Client: The target is a DUF7344 domain-containing protein from Halobacteria: MTEIRGKIDGQHGPPLDDFFEAMADRHRRHVLYYFREHDEDVASTADLVSFLLEHDSDRPERETVATRLHHVTLPKLADCGLLEYDPRSETVRYRDDHRFEDCIDHSAWTEFQST

The starting nanobody, numbered sequentially like the target, is: QVQLQESGGGLVQPGGSLRLSCAASGTTRRLNLLGWYRQAPGKERELVASISRSGKTKYAESVEGRFTISRDNVKNTLYLQMNSLKPEDTAMYYCRDVYSPSWGQGTQVTVSS

Backbone model:
Amino acid sequence: MTEIRGKIDGQHGPPLDDFFEAMADRHRRHVLYYFREHDEDVASTADLVSFLLEHDSDRPERETVATRLHHVTLPKLADCGLLEYDPRSETVRYRDDHRFEDCIDHSAWTEFQST
Amino acid sequence: QVQLQESGGGLVQPGGSLRLSCAASGTTRRLNLLGWYRQAPGKERELVASISRSGKTKYAESVEGRFTISRDNVKNTLYLQMNSLKPEDTAMYYCRDVYSPSWGQGTQVTVSS
Repeated sequence: MTEIRGKIDGQHGPPLDDFFEAMADRHRRHVLYYFREHDEDVASTADLVSFLLEHDSDRPERETVATRLHHVTLPKLADCGLLEYDPRSETVRYRDDHRFEDCIDHSAWTEFQST
Repeated sequence: QVQLQESGGGLVQPGGSLRLSCAASGTTRRLNLLGWYRQAPGKERELVASISRSGKTKYAESVEGRFTISRDNVKNTLYLQMNSLKPEDTAMYYCRDVYSPSWGQGTQVTVSS
């Protein structure tokens, strides 16, 4: 039997199915893109809203994006195990997982082919 | 934000070669995915090559085998070696952090006899 702090079978982060479920929404993908581009694993919701607005051609109001981020996008990413969201402090902590880096980059290759 | 400056374009005959450079300045962000785009007259910009920080590359089918993307992570410089150039490669070429919506001025490549 493995030790209490024993071997992790490379499943320290979310299952593969939960990762792909997270990737099935534009706003959830763009939050992941944010953390791929930035050095820190901690971000404010304000920073995430600014990033989402930069990439949204529909030009939504900031408050609309922030509301969806708070009620829908971040809770779902947290349920998928990709980040921790503290709505009281408006802080997000990304759970970096090297298994998914190439997939996120390939998604960006596809999504940002032209603008 | 990161500032990206393209250089190395020019006029070249079909079958010739050019080497484009892209210098990054500003923030110390990871720059995890860098790419070269091009825009021919009357067309949308297209991503023709990308390279991750770990060195993994991807190419558009139209340039694969002829173009080579590379990067120097110490100098924060991105390169595009373009061989066997064709008139269809004539375009304004841009380097970009693929995750960022920002564009530079670009560098013109013209392939003409």

Consultant: All structures and effects here are computed predictions, with no experimental confirmation.

Client: Binder L33 packs on target D105, while binder K58 hydrogen-bonds to target H106 and lies against W109. Assume L33->F and K58->R are introduced. Is binding predicted to drop?

Consultant: Yes, it is predicted to drop, and no reliable pose emerges. Both side chains grow, so crowding is plausible, but neither can be singled out.

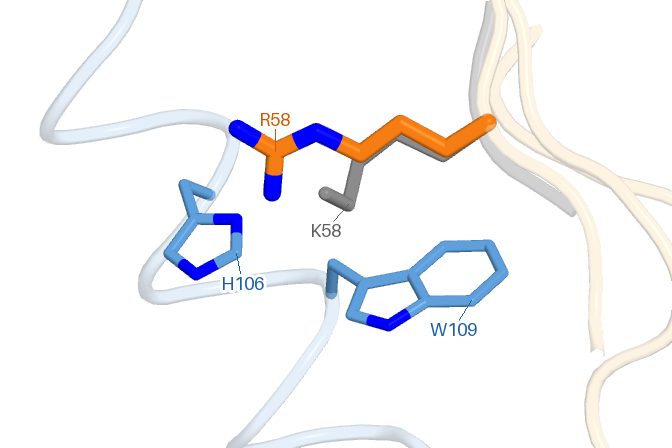
K58->R near target H106 and W109, overlaid on the earlier pose, with the old side chain gray, the new orange and target residues blue. Each close-up shows one of several predicted models, with close polar atoms joined by dashes; a bond that most other predictions lack is treated as absent in the text.

Client: Does K58->N alone, changing that same contact with H106 and W109, bind more tightly than the starting design?

Consultant: Yes, more tightly in the prediction, so it becomes the incumbent. Asparagine keeps the W109 packing without the H106 bond, and binder R45 gains a backbone hydrogen bond with target T115. A shorter polar side chain may let the framework settle closer.

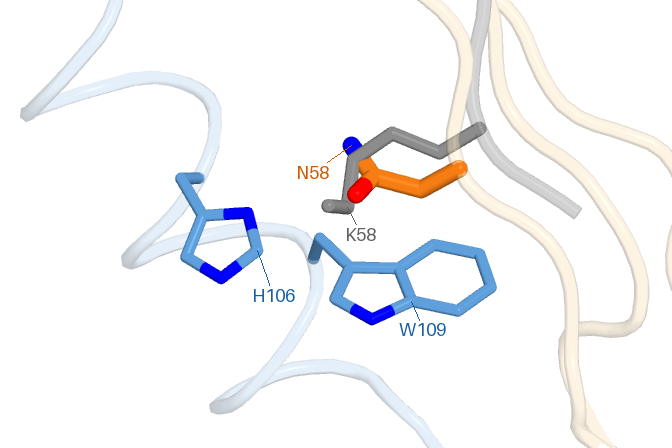
K58->N beside target H106 and W109.

Client: Binder N58 now rests on target W109. Does N58->A weaken or strengthen the grip?

Consultant: It greatly weakens the predicted grip, leaving no trustworthy pose. Alanine probably offers too little to cover the tryptophan and has no polar group.

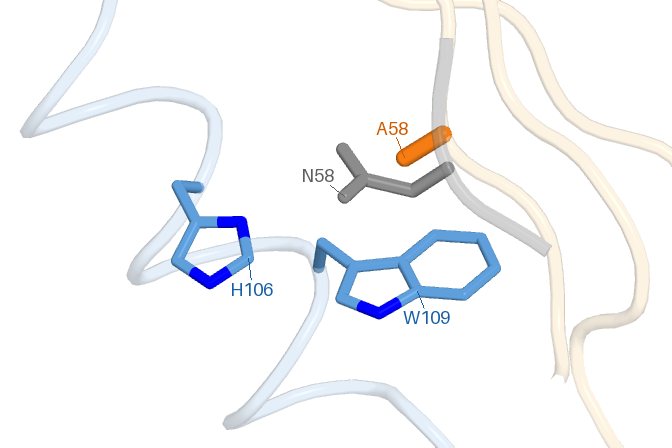
N58->A beside target H106 and W109.

Client: Assume S54->A, where the binder grazes target D102, plus N58->L at the W109 contact. Is binding expected to fall?

Consultant: Yes, it is expected to fall. L58 packs on target H106 and W109, but A54 makes no lasting contact and the R45 bond to T115 disappears. Either lost polar group could matter.

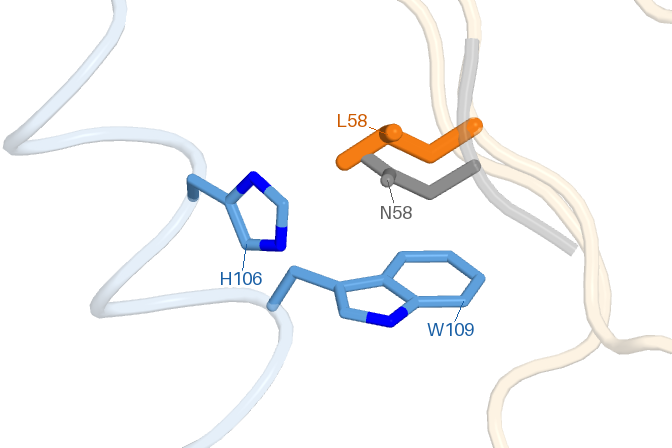
N58->L beside target H106 and W109.

Client: Binder R30 hydrogen-bonds to the backbone of target H38 and D39 and forms a salt bridge with D41; L33 touches D105. Does a candidate with R30->Y and L33->D bind more tightly than the incumbent?

Consultant: No, far less tightly by prediction, with no dependable pose. It removes a positive charge from one acidic patch and adds a negative charge to another, so either could hurt.

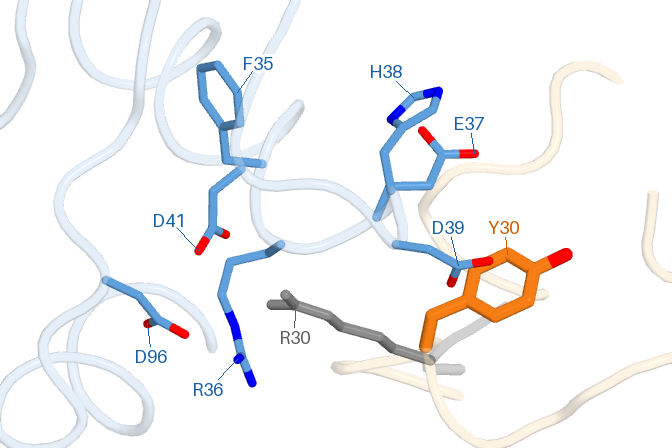
R30->Y overlaid on the earlier pose, near target residues including H38, D39 and D41.

Client: What does L33->D alone, against target D105, do to the grip?

Consultant: The modelled grip weakens greatly, again without a credible pose. The neighboring aspartates probably repel. This substitution is damaging enough by itself, so the effect of R30->Y remains unknown.

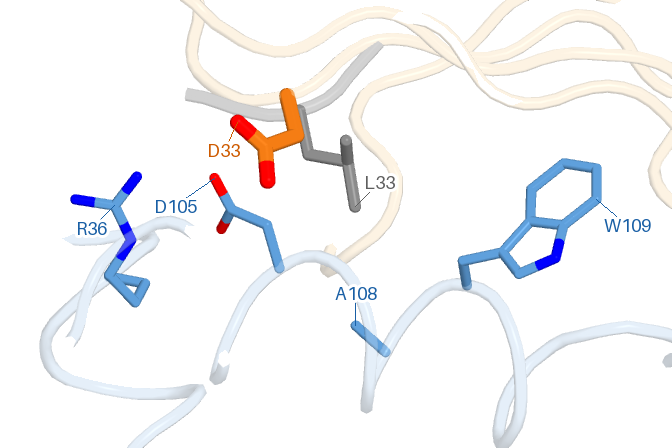
L33->D overlaid on the earlier pose, near target R36, D105, A108 and W109.

Client: Binder Y99 packs on target Y33, R36, E37 and A108 and hydrogen-bonds to D105. Assume Y99->F. Is binding predicted to drop?

Consultant: Yes, it is predicted to drop steeply, and the pose becomes uncertain. Only the hydroxyl is removed, which suggests that its bond to D105 anchors the ring.

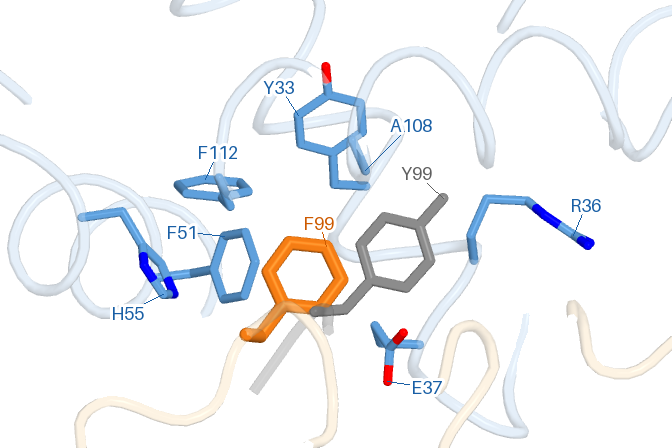
Y99->F among target residues including Y33, R36, E37 and A108.

Client: Binder R29 forms a salt bridge with target E37, and S50 packs on target W109. Do R29->K and S50->R together give tighter binding?

Consultant: No, predicted binding is much weaker, with no settled pose. Lysine preserves the charge, so I suspect the bulky arginine beside W109, though the pair cannot establish that.

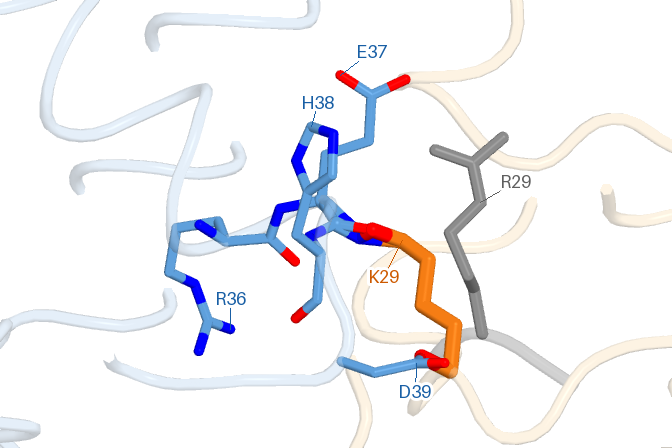
R29->K near target R36, E37, H38 and D39.

Client: Does L33->F by itself, at the D105 contact, weaken or strengthen the incumbent's hold?

Consultant: It sharply weakens the computed hold, and no convincing pose forms. A rigid ring probably fits poorly where leucine sits against the target helix.

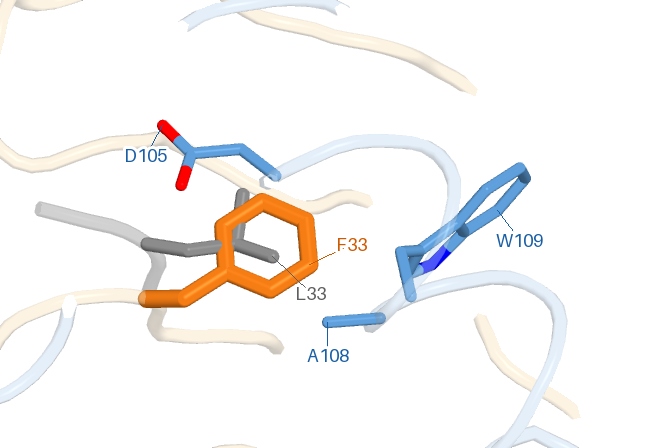
L33->F near target D105, A108 and W109.

Client: Assume S50->L, where serine meets target W109. Is binding expected to fall?

Consultant: Yes, a large fall is expected. Leucine still packs on W109, and new bonds appear, including a salt bridge from binder R29 to target E54. However, binder Y37, R45 and L47 lose their hydrogen bonds to the backbone of target F112, T115 and Q113. The extra bulk seems to lever the framework off the target's tail.

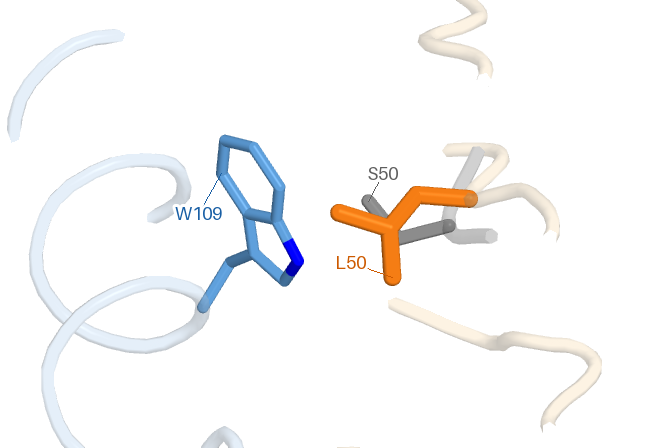
S50->L beside target W109.

Client: Does L33->M, putting a flexible chain against target D105, bind more tightly than the incumbent?

Consultant: No, less tightly in the model. Methionine reaches W109 as well as D105, but binder R30, Y37 and R45 lose hydrogen bonds to the backbone of target D39, F112 and T115. Its length may displace the binder, so added packing need not help.

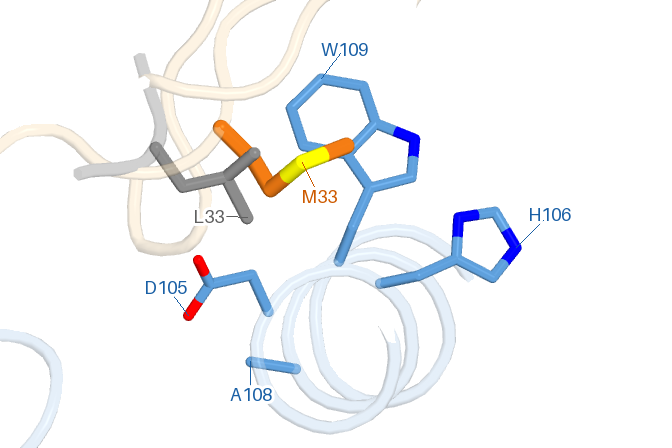
L33->M near target D105, H106, A108 and W109.

Client: Binder T28 only brushes target D39. Does T28->G weaken or strengthen the grip?

Consultant: It strengthens the predicted grip and is carried forward. G28 makes a backbone-to-backbone hydrogen bond with D39, and binder R29 gains a hydrogen bond to target H38. Glycine's freedom probably lets CDR1 fit this target loop more closely.

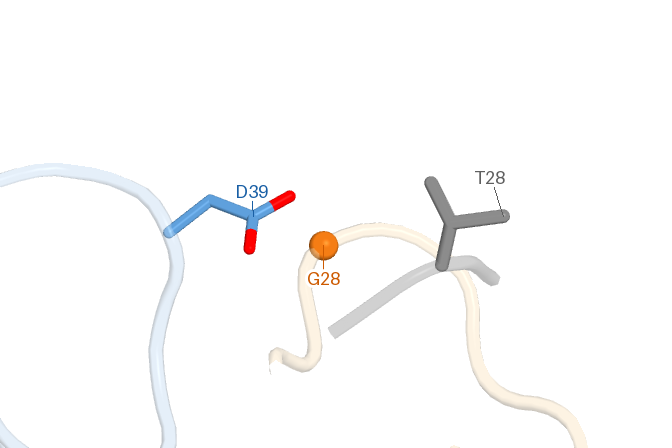
T28->G beside target D39, with the old binder overlaid on the new pose.

Client: Binder N32 packs on target R36 and bonds to its backbone, while K56 forms a salt bridge with target D102. Assume N32->E and K56->I. Is binding predicted to drop?

Consultant: No, it is predicted to rise, and both join the incumbent. E32 forms a salt bridge with R36, while I56 packs on D102 without one. Binder Y99 loses a bond to the backbone of target I104. The new charge pair plausibly helps, but neither substitution is isolated.

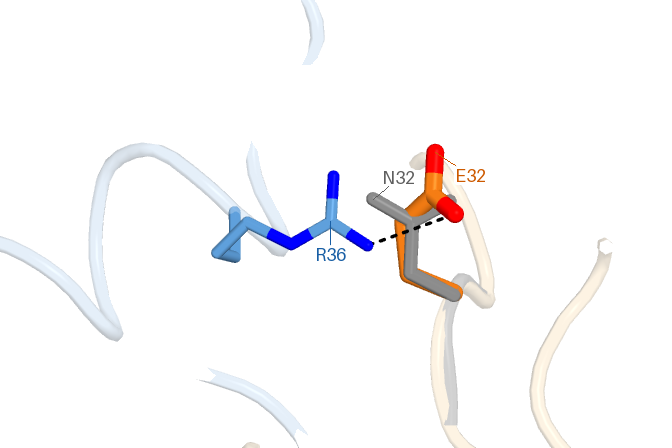
N32->E beside target R36.

Client: Binder S52 and R96 make only glancing contact with target D105 and T115, respectively. Does a candidate with S52->K and R96->Q bind more tightly?

Consultant: No, less tightly as modelled. K52 forms salt bridges with target D102 and D105, but binder L33 and I56 lose their packing there, and E32 ends up near the like-charged D105. Binder N58 loses a hydrogen bond it makes to H106 in the incumbent, and Q96 has no stable contact. Lysine may crowd its neighbors, though losing R96 could also matter.

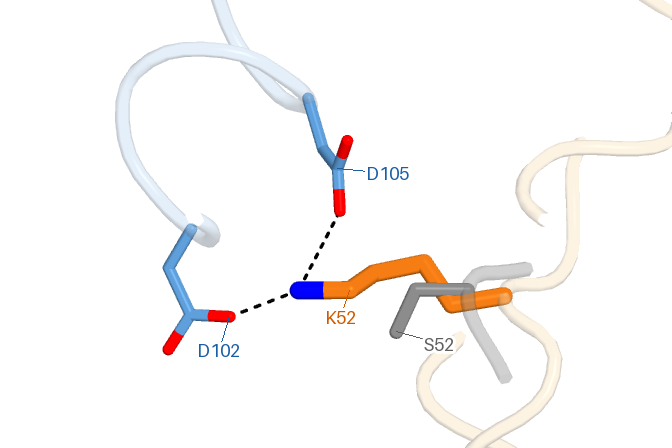
S52->K near target D102 and D105.

Client: Binder R29 packs on target E37 and H38 and hydrogen-bonds to H38; S50 touches W109. What do R29->I and S50->A do to the grip?

Consultant: The predicted grip is essentially unchanged, so the incumbent stays. Both positions keep their packing, and binder P101 picks up target H55. Unless the effects cancel, position 29 can do without its charge and position 50 without its hydroxyl.

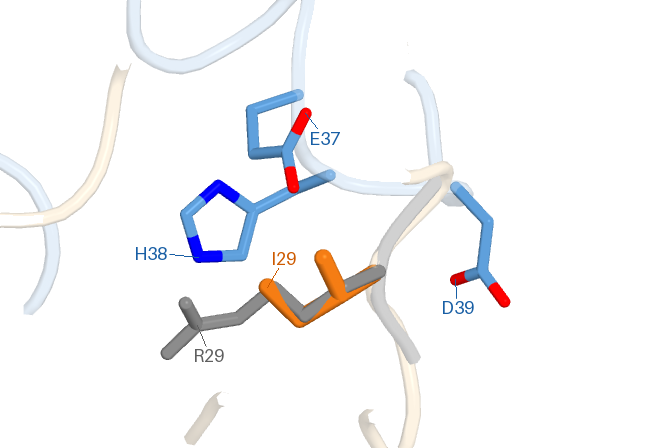
R29->I near target E37, H38 and D39.

Client: Binder Y99 bonds to target D105 and packs among Y33, R36, E37 and A108, while P101 rests on target E54. Assume Y99->W and P101->S. Is binding expected to fall?

Consultant: Yes, it is expected to fall heavily, with no reliable pose. Tryptophan is larger and, like phenylalanine, lacks the hydroxyl, while losing proline may loosen CDR3. Their shares cannot be separated.

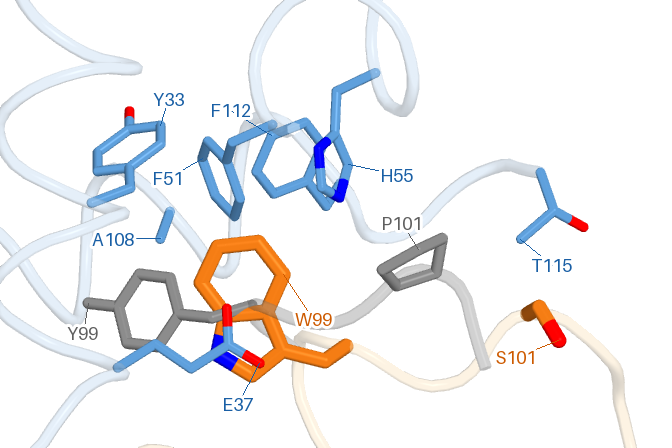
Y99->W and P101->S among target residues including Y33, E37, H55 and F112.

Client: Binder Y59 skims target W109, and P101 lies on E54. Do Y59->M and P101->R give tighter binding than the incumbent?

Consultant: No, predicted binding is far weaker. M59 still only skims W109, while R101 hydrogen-bonds to target H30 and packs on H55 and F112. Despite some gains elsewhere, binder G28 and R29 lose their bonds to target D39 and H38. Arginine may shift the binder at CDR1's expense, but Y59->M could contribute.

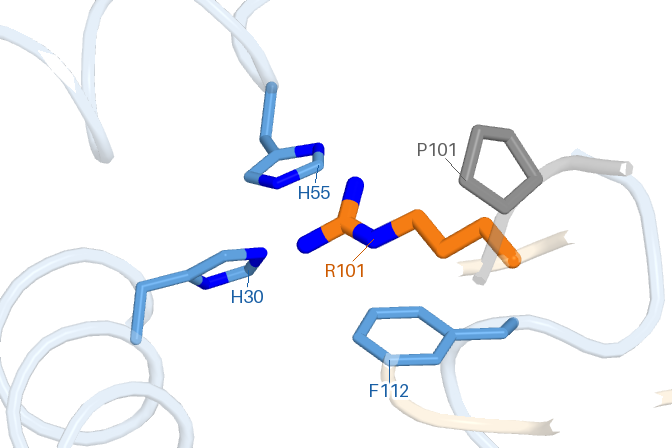
P101->R near target H30, H55 and F112, with the old binder overlaid on the new pose.

Client: Which design comes out best overall?

Consultant: The one carrying T28->G, N32->E, K56->I and K58->N. It has a confidently modelled interface and is predicted to bind far better than the start: QVQLQESGGGLVQPGGSLRLSCAASGTGRRLELLGWYRQAPGKERELVASISRSGITNYAESVEGRFTISRDNVKNTLYLQMNSLKPEDTAMYYCRDVYSPSWGQGTQVTVSS

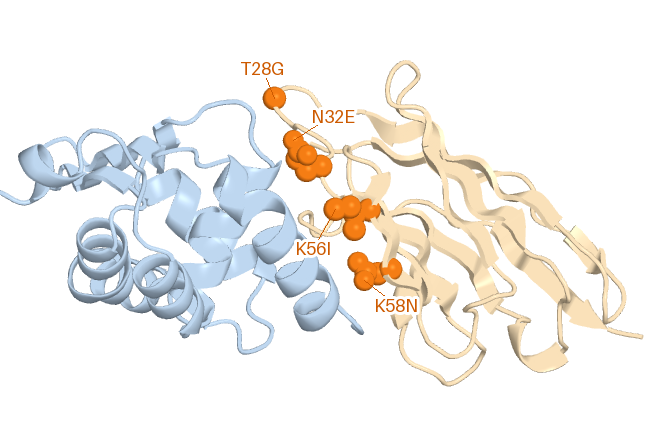
The whole final complex, with the target pale blue, the binder pale orange and side chains that differ from the start as orange spheres.

Client: What does this target want from a binder?

Consultant: The predictions favor tyrosine at binder position 99, packed among target Y33, R36, E37 and A108 and bonded to D105. Along the target helix bearing D105 and W109, they favor a close fit: leucine at binder 33, a small residue at 50 and asparagine at 58. In CDR1, they favor glycine at 28 against target D39. The best design also pairs R30 with target D41, E32 with R36 and I56 with D102, though none is tested alone, and position 29 appears tolerant.

They disfavor removing Y99's hydroxyl, placing an acid, a phenyl ring or a longer chain at 33, enlarging 50, and shrinking 58 to alanine. Both candidates replacing P101 also fare poorly, each with a second substitution. New side-chain contacts tend not to pay when they cost the hydrogen bonds to the target's backbone at D39 or along its tail at F112, Q113 and T115.